Mutations in a nanobody against a response regulatory domain-containing protein

The target is a response regulatory domain-containing protein, possibly a single domain of it, with the sequence: MIVDDHARFRAQAAELLRLERFSVVGTAETGAGGVELSRHLTPDLVLLDVALPDANGFDLVGAVHATGAAVVLTSSRSYHDYGTRVTDSGADGFISKAELTGEAIRSLLR

The starting nanobody, numbered sequentially and not by an antibody scheme, is: QVQLAESGGGLVQPGGSLRLSCSASGGSGRIHYSGWYRQAPGKQRELVASIITLPEPETNYADSVKGRFTISRDNVEKRVYLEMNNLKPEDTAVYYCNARSFRNEYWGQGTQVTVSS

Computed backbone of the complex, before any changes:
Amino acid sequence: MIVDDHARFRAQAAELLRLERFSVVGTAETGAGGVELSRHLTPDLVLLDVALPDANGFDLVGAVHATGAAVVLTSSRSYHDYGTRVTDSGADGFISKAELTGEAIRSLLR
Amino acid sequence: QVQLAESGGGLVQPGGSLRLSCSASGGSGRIHYSGWYRQAPGKQRELVASIITLPEPETNYADSVKGRFTISRDNVEKRVYLEMNNLKPEDTAVYYCNARSFRNEYWGQGTQVTVSS
């Protein structure tokens, strides 16, 4: 499942995930929509944008985890720009949008 | 911290059956891979059977056990099973449960399976 407010990125991420043999079960444009859809669909993995129109993705990790999903945060900024915030959120991983590749997706499962 | 414990090993005659169980305790663990490995004395540890959920659902078996062994998972009880039928002396080994989450890997302590003549 993909939670991001930018249609181009949602389409790009969905295509990369499908090429890596993931099933994209849904997408959401807001933090609140993403959490609600995760409760309904119970996905195994959520790509969660840090910068959402209604929320900070770091603050949503706990709510998405409660549905049983793993959370990988995505951002236009690099991991290092956030200091300890990625780790402190409890997210299962992080991929900058500039570094979103097939290899980055494959490495999530190692 | 996830901890894995195997059970169900023992001594069995050729052609017999055993069911191994692996329980997970501690931590929430978002497990996307579960597997059974075995190691005979003087040999390398080898994959016996695996279940994955990501990227897509798949089960895999070593050629030497296809048609005889069945892996299954109970997500409610957080258990993984290996049903072993038509056991052969070459199946004698220590069997290990393995589980993987994002960036973490867990191993059990192992259970002995001995197929005696």
């Amino acid at each position: 499942m993909i939670v991001d407010d930018h249609a181009r990125f949602r389409a790009q991420a969905a295509e990369l995930l499908r090429l890596e043999r993931f099933s994209v079960v849904g997408t959401a444009e807001t933090g609140a929509g993403g959490v609600e859809l995760s409760r309904h669909l119970t996905p195994d993995l959520v790509l969660l944008d840090v910068a959402l129109p209604d929320a900070n993705g770091f603050d949503l990790v706990g709510a998405v985890h409660a549905t049983g999903a793993a959370v990988v945060l995505t951002s236009s900024r690099s991991y290092h720009d956030y200091g300890t915030r990625v780790t402190d959120s409890g997210a299962d991983g992080f991929i900058s949008k500039a570094e979103l590749t097939g290899e980055a997706i494959r490495s999530l499962l190692r | 911290q996830v901890q894995l414990a195997e059970s169900g090993g023992g001594l069995v005659q050729p052609g017999g059956s055993l069911r191994l169980s692996c329980s997970a305790s501690g931590g929430s663990g978002r497990i996307h891979y579960s597997g059974w490995y075995r190691q005979a004395p003087g040999k390398q540890r080898e994959l016996v059977a695996s279940i994955i959920t990501l990227p897509e659902p798949e089960t895999n078996y070593a050629d030497s056990v296809k048609g005889r062994f069945t892996i299954s998972r109970d997500n409610v009880e957080k258990r993984v099973y290996l049903e072993m039928n038509n056991l052969k002396p070459e199946d004698t080994a220590v069997y290990y449960c393995n589980a993987r989450s994002f960036r973490n890997e867990y191993w059990g302590q192992g259970t002995q399976v001995t197929v005696s003549s």

All structures and outcomes here are computed, and none has been tested by experiment.

The first mutant combines Arg30→Met in CDR1 with Arg103→Met in CDR3. For binding to the target, the pair is predicted to be harmful. In the starting design, the binder's Arg30 lies against the target's His65, Ala69 and Ala70 and forms a salt bridge with Asp92, while Arg103 only grazes the target's Asp92, Gly93 and Arg110. The mutant cannot be placed on the target with confidence. Methionine keeps a long, flexible side chain but has no charge, so losing the salt bridge is a plausible cause, though the two mutations cannot be separated. The starting design remains the incumbent.

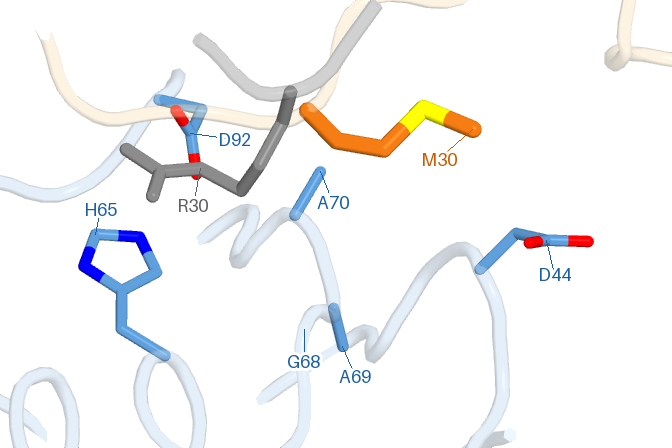
Arg30→Met near the target's His65, Ala69, Ala70 and Asp92, with the old side chain in gray, the new one in orange and target residues in blue. Dashes in these pictures mark polar contacts in a single prediction; the text counts only contacts that most of the models share.

The next mutant pairs Arg30→Lys with Arg100→Lys in CDR3. On this prediction, the two mutations would make binding stronger. Lys30 keeps the contact with the target's Ala70, gives up His65 and Ala69, and forms its salt bridge with Asp44 in place of Asp92. The shorter side chain thus carries the same positive charge to a different acid. Binder position 100 has no consistent contact with the target as either residue. The visible change is at position 30, but an indirect effect of Lys100 cannot be excluded. Both are carried forward in the new incumbent.

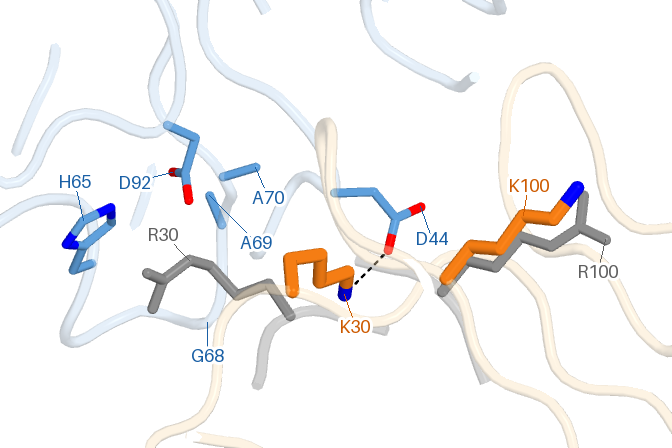
Arg30→Lys and Arg100→Lys, with the target's Asp44, His65, Ala69, Ala70 and Asp92.

Predicted binding, given Phe102→Ile in CDR3, rises. The binder's Phe102 touches a largely hydrophobic patch made of the target's Leu45, Ala70, Val72, Asp92, Leu108 and Leu109. Ile102 keeps only Asp92 and Leu108, but other parts of the binder settle in: Arg103 now packs against the target's Leu108 and makes a backbone-to-backbone hydrogen bond with it, and Pro55 in CDR2 reaches the target's Leu109. The aromatic ring may have been holding the loops slightly off the surface, so that a smaller hydrophobic residue gives a better overall fit. This mutant becomes the incumbent.

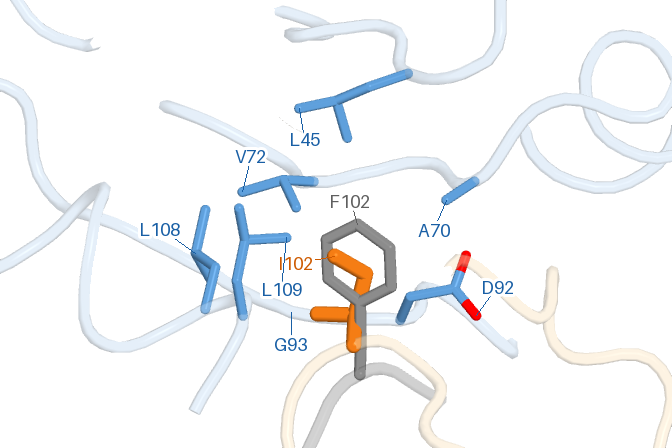
Phe102→Ile among the target's Leu45, Ala70, Val72, Asp92, Leu108 and Leu109.

Leu54→Ala in CDR2 comes together with Arg103→Phe. For binding to the target, the combination is predicted to be very harmful. In the incumbent, the binder's Leu54 rests against the target's Phe22, Asp44 and Leu109, and Arg103 holds on to Leu108. The mutant has no reliable modelled position. Alanine removes most of a hydrophobic side chain while phenylalanine replaces a flexible, charged one with a rigid ring, and either could be responsible. Neither is kept.

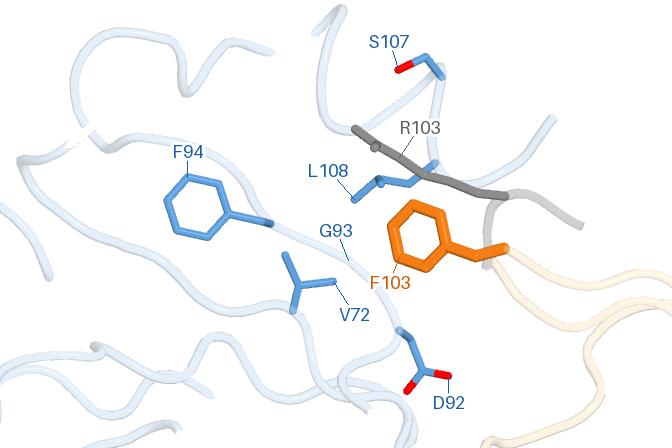
Arg103→Phe with the target's Asp92, Gly93, Phe94, Ser107 and Leu108.

On this prediction, Lys30→His would leave binding about the same. Like the lysine, the binder's His30 sits against the target's Asp44 and Ala70. It trades the salt bridge for hydrogen bonds to Asp44 and to the backbone of Gly68, while the binder's Arg103 loses its packing against Leu108. A full positive charge appears unnecessary at position 30 if the side chain can still make a polar interaction with the acid. With no clear gain, the incumbent keeps Lys30.

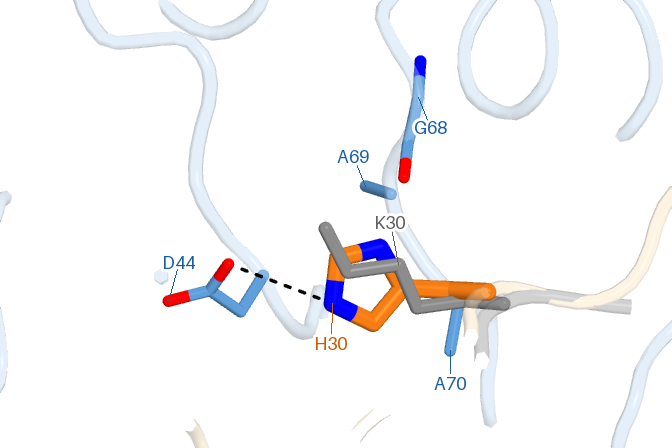
Lys30→His beside the target's Asp44, Gly68, Ala69 and Ala70.

Expected binding, given Leu54→Arg, drops sharply. The leucine's contacts with the target's Phe22, Asp44 and Leu109 give way to a complex too uncertain to interpret. An arginine could in principle pair with Asp44, but that acid already has the binder's Lys30 as a partner, and the other two neighbours are hydrophobic. A long, charged side chain probably fits poorly between them. The mutation is discarded.

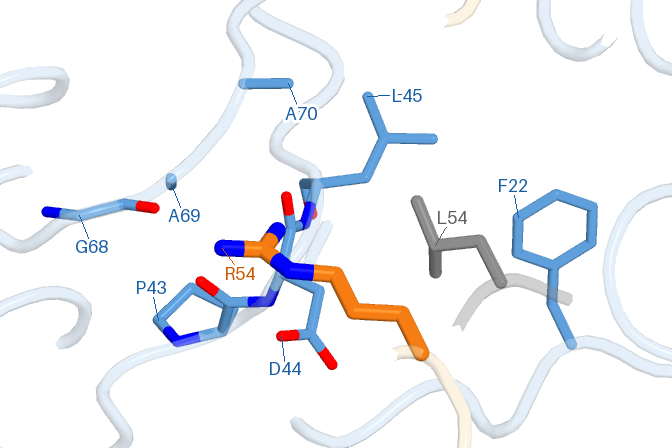
Leu54→Arg laid onto the incumbent's pose, with the target's Phe22, Asp44 and Leu45.

For binding to the target, Leu54→Val is also predicted to be very harmful. Valine is hydrophobic like leucine, yet no dependable pose emerges. It is one carbon shorter and branches next to the backbone, so it may fail to span the target's Phe22 and Leu109, or may alter the shape of the loop. Hydrophobicity alone seems insufficient here, and Leu54 stays.

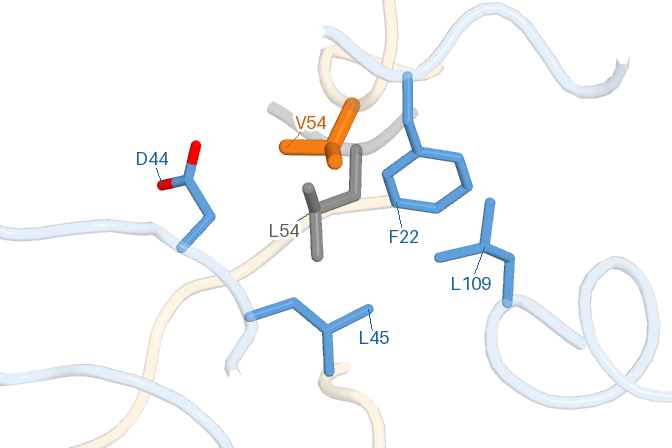
Leu54→Val near the target's Phe22, Asp44, Leu45 and Leu109.

On this prediction, Pro55→Ile in CDR2 would make binding much weaker. The binder's Pro55 nestles against the target's Arg21, Phe22 and Leu109, whereas the isoleucine mutant finds no convincing placement. Isoleucine offers ample nonpolar surface, but it lacks the ring that restricts proline's backbone. That restraint may be what presents both this residue and the adjacent Leu54 to the target. The incumbent is unchanged.

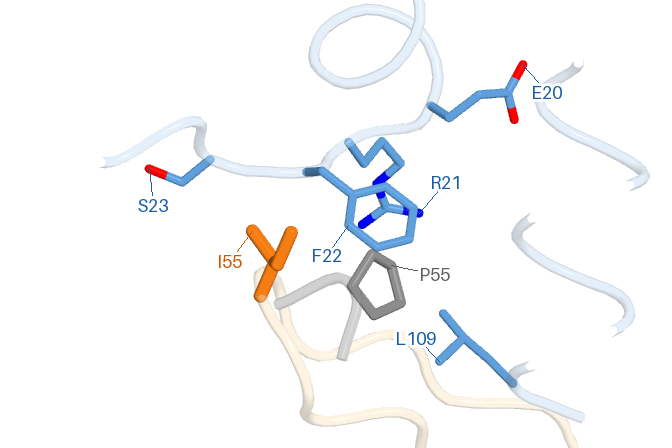
Pro55→Ile with the target's Glu20, Arg21, Phe22 and Leu109.

Computed binding, given Leu54→Asn, falls steeply. The position of this mutant on the target is again unresolved. Asparagine is close to leucine in size and branches at the same carbon, but it puts a polar amide where leucine meets the target's Phe22 and Leu109. Taken with the arginine and valine mutants, this suggests that the site needs both leucine's reach and its nonpolar character. The leucine is retained.

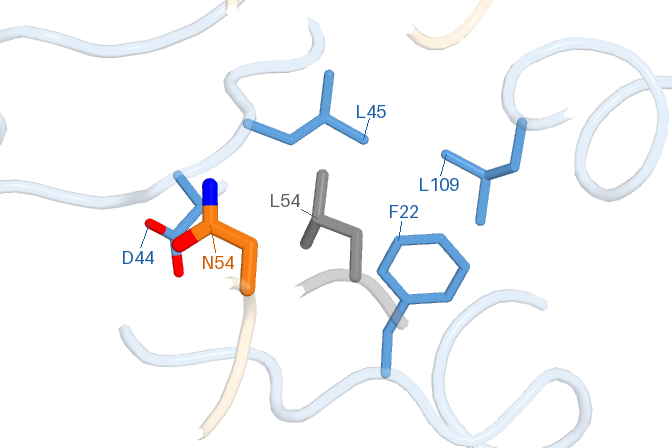
Leu54→Asn placed on the incumbent's pose, with the target's Phe22, Asp44, Leu45 and Leu109.

For binding to the target, Pro55→His is expected to be strongly detrimental. No trustworthy complex is obtained, so there are no new contacts to compare with the proline's. Histidine has a ring, but it is larger, polar and does nothing to lock the backbone. It is probably a poor replacement for a compact residue lying against the target's Arg21, Phe22 and Leu109, and it is not adopted.

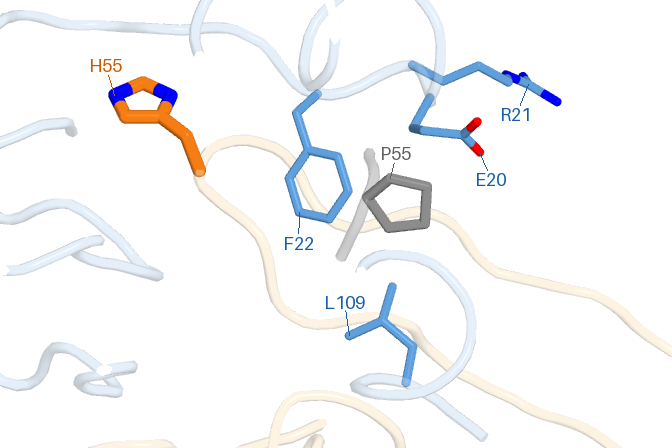
Pro55→His overlaid on the incumbent's pose, with the target's Glu20, Arg21, Phe22 and Leu109.

On this prediction, Pro55→Ser would weaken binding greatly. Serine is small, yet this mutant also lacks a credible pose, so excess bulk cannot account for every loss at this position. Isoleucine, histidine and serine differ widely in size and polarity, and all three free the backbone. The simplest inference is that CDR2 depends on proline's geometry to meet the target around Phe22. Pro55 stays.

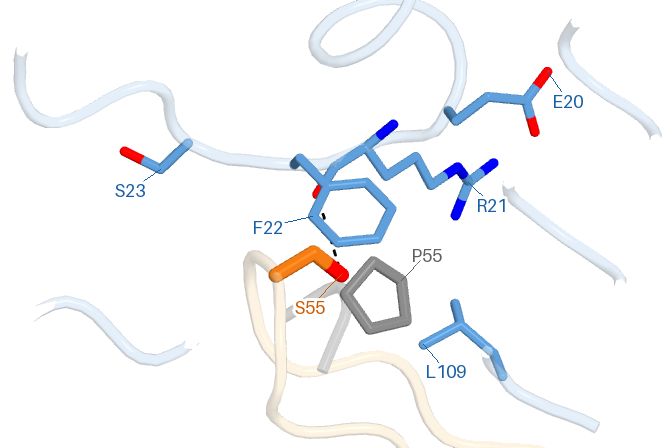
Pro55→Ser near the target's Glu20, Arg21, Phe22 and Leu109.

Modelled binding, given Ile102→Gln, drops by a wide margin. Where the isoleucine touches the target's Asp92 and Leu108, Gln102 lies against His65 and hydrogen-bonds to the backbone of His65 and Ala69, and the binder shifts on the target. The binder's Lys30 gains hydrogen bonds to the backbone of the target's Thr42 and Gly68, and its His32 gains one to the backbone of Leu109. However, Lys30 leaves Ala70, Leu54 leaves Phe22, and Pro55 leaves Leu109. The added hydrogen bonds apparently do not repay the lost hydrophobic packing, and the incumbent stands.

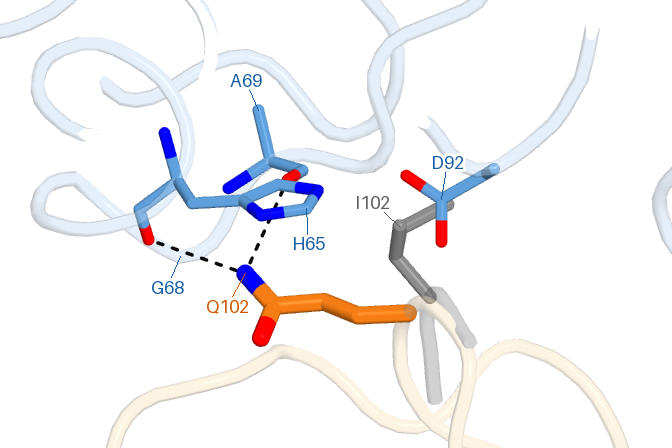
Ile102→Gln with the earlier binder laid onto the new pose, showing the target's His65, Gly68, Ala69 and Asp92.

For binding to the target, Ile102→His is predicted to do substantial harm. The isoleucine's contacts with the target's Asp92 and Leu108 are not replaced by any well-defined arrangement. Ring size is unlikely to be the whole reason, since the larger phenylalanine is accommodated here in the earlier designs. As with glutamine, polarity next to a mostly hydrophobic patch is the likelier problem. The mutation is dropped.

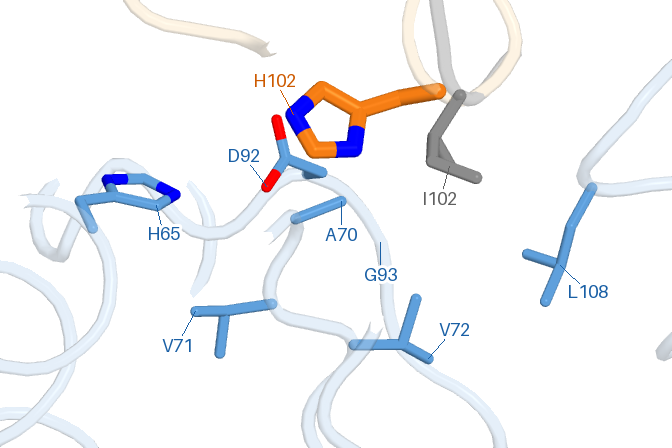
Ile102→His set on the incumbent's pose, with the target's Ala70, Val72, Asp92 and Leu108.

On this prediction, Ile102→Val would make binding weaker, though less drastically than the polar substitutions. Val102 still touches the target's Asp92 and Leu108, but the binder's Pro55 loses Leu109. One carbon fewer may leave the binder less snugly seated, with the effect showing in another loop. Of the hydrophobic residues tried here, isoleucine appears to be the best size, and it remains.

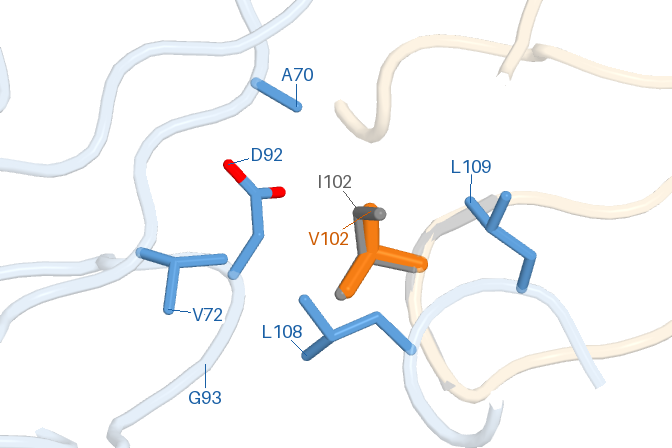
Ile102→Val among the target's Ala70, Val72, Asp92, Leu108 and Leu109.

Predicted binding, given Thr53→Ile in CDR2, rises. The binder's Thr53 only brushes the target's Asp44, whereas Ile53 packs against it, and the binder's Ile102 gains contact with Ala70. Isoleucine keeps threonine's branching next to the backbone while adding nonpolar bulk. It probably fills space along the side of Asp44 without disturbing the neighbouring Leu54 and Pro55. This mutant becomes the incumbent.

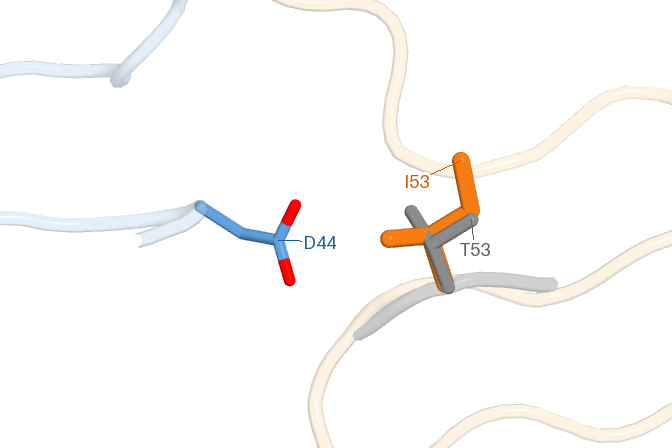
Thr53→Ile beside the target's Asp44.

Arg103→Phe is now made on its own. For binding to the target, it is predicted to be very harmful. Phe103 retains the arginine's backbone hydrogen bond and packing with the target's Leu108 and adds contacts with Gly93 and Ser107, while the binder's Ile102 loses Ala70. These changes do not readily explain so large a loss. The ring may nudge CDR3 out of place, or the arginine's charge may help near the target's Asp92, although no salt bridge is seen. The incumbent keeps Arg103.

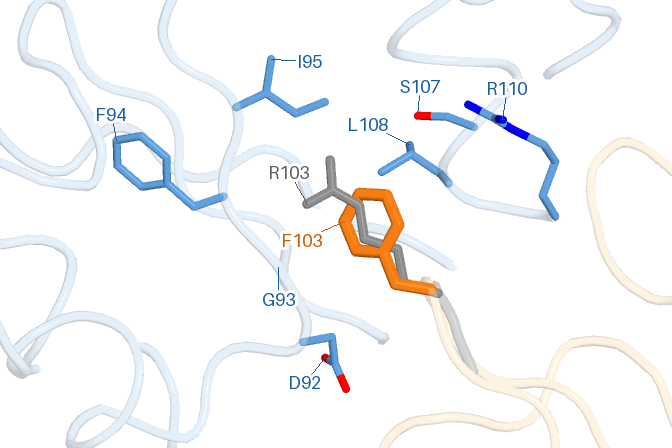
Arg103→Phe with the target's Asp92, Gly93, Ser107, Leu108 and Arg110.

The best design overall carries Arg30→Lys, Thr53→Ile, Arg100→Lys and Phe102→Ile. It is predicted to bind far better than the starting nanobody, with a confidently modelled interface. Its sequence is: QVQLAESGGGLVQPGGSLRLSCSASGGSGKIHYSGWYRQAPGKQRELVASIIILPEPETNYADSVKGRFTISRDNVEKRVYLEMNNLKPEDTAVYYCNAKSIRNEYWGQGTQVTVSS

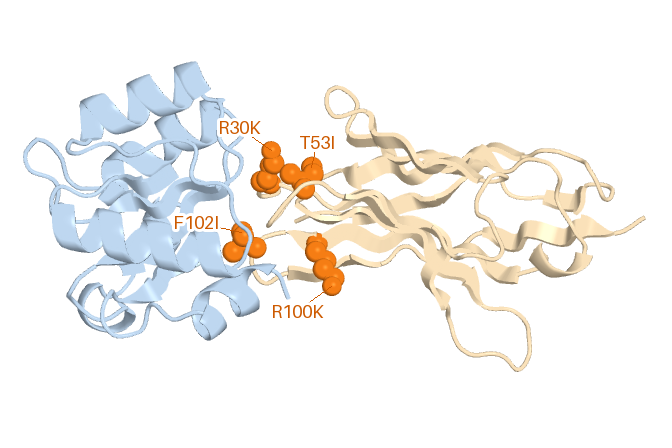
The whole final complex, with the target in pale blue, the binder in pale orange and the side chains that differ from the start as orange spheres.

The predictions favor a binder that fits closely over the target's Phe22, Ala70, Leu108 and Leu109, with polar partners for the nearby charges. In CDR2, they favor leucine at 54 and proline at 55 against Phe22 and Leu109, where no tested replacement is tolerated, and isoleucine at 53 against Asp44. In CDR3, they favor a medium-sized hydrophobic residue at 102, with isoleucine ahead of both phenylalanine and valine, and arginine at 103, whose backbone bonds to the target's Leu108. Binder position 30 does well with a side chain that can engage Asp44, either lysine or histidine. The binder's His32 against Leu109 and the salt bridge from its Glu56 to Arg21 complete the interface, though neither is tested by mutation.

The changes to avoid, on these predictions, are shortening Leu54 or making it polar, replacing Pro55, putting a polar residue at 102 and putting phenylalanine at 103. Extra contacts at one residue are a poor guide on this target, because the favored designs are those in which CDR2 and CDR3 stay seated together.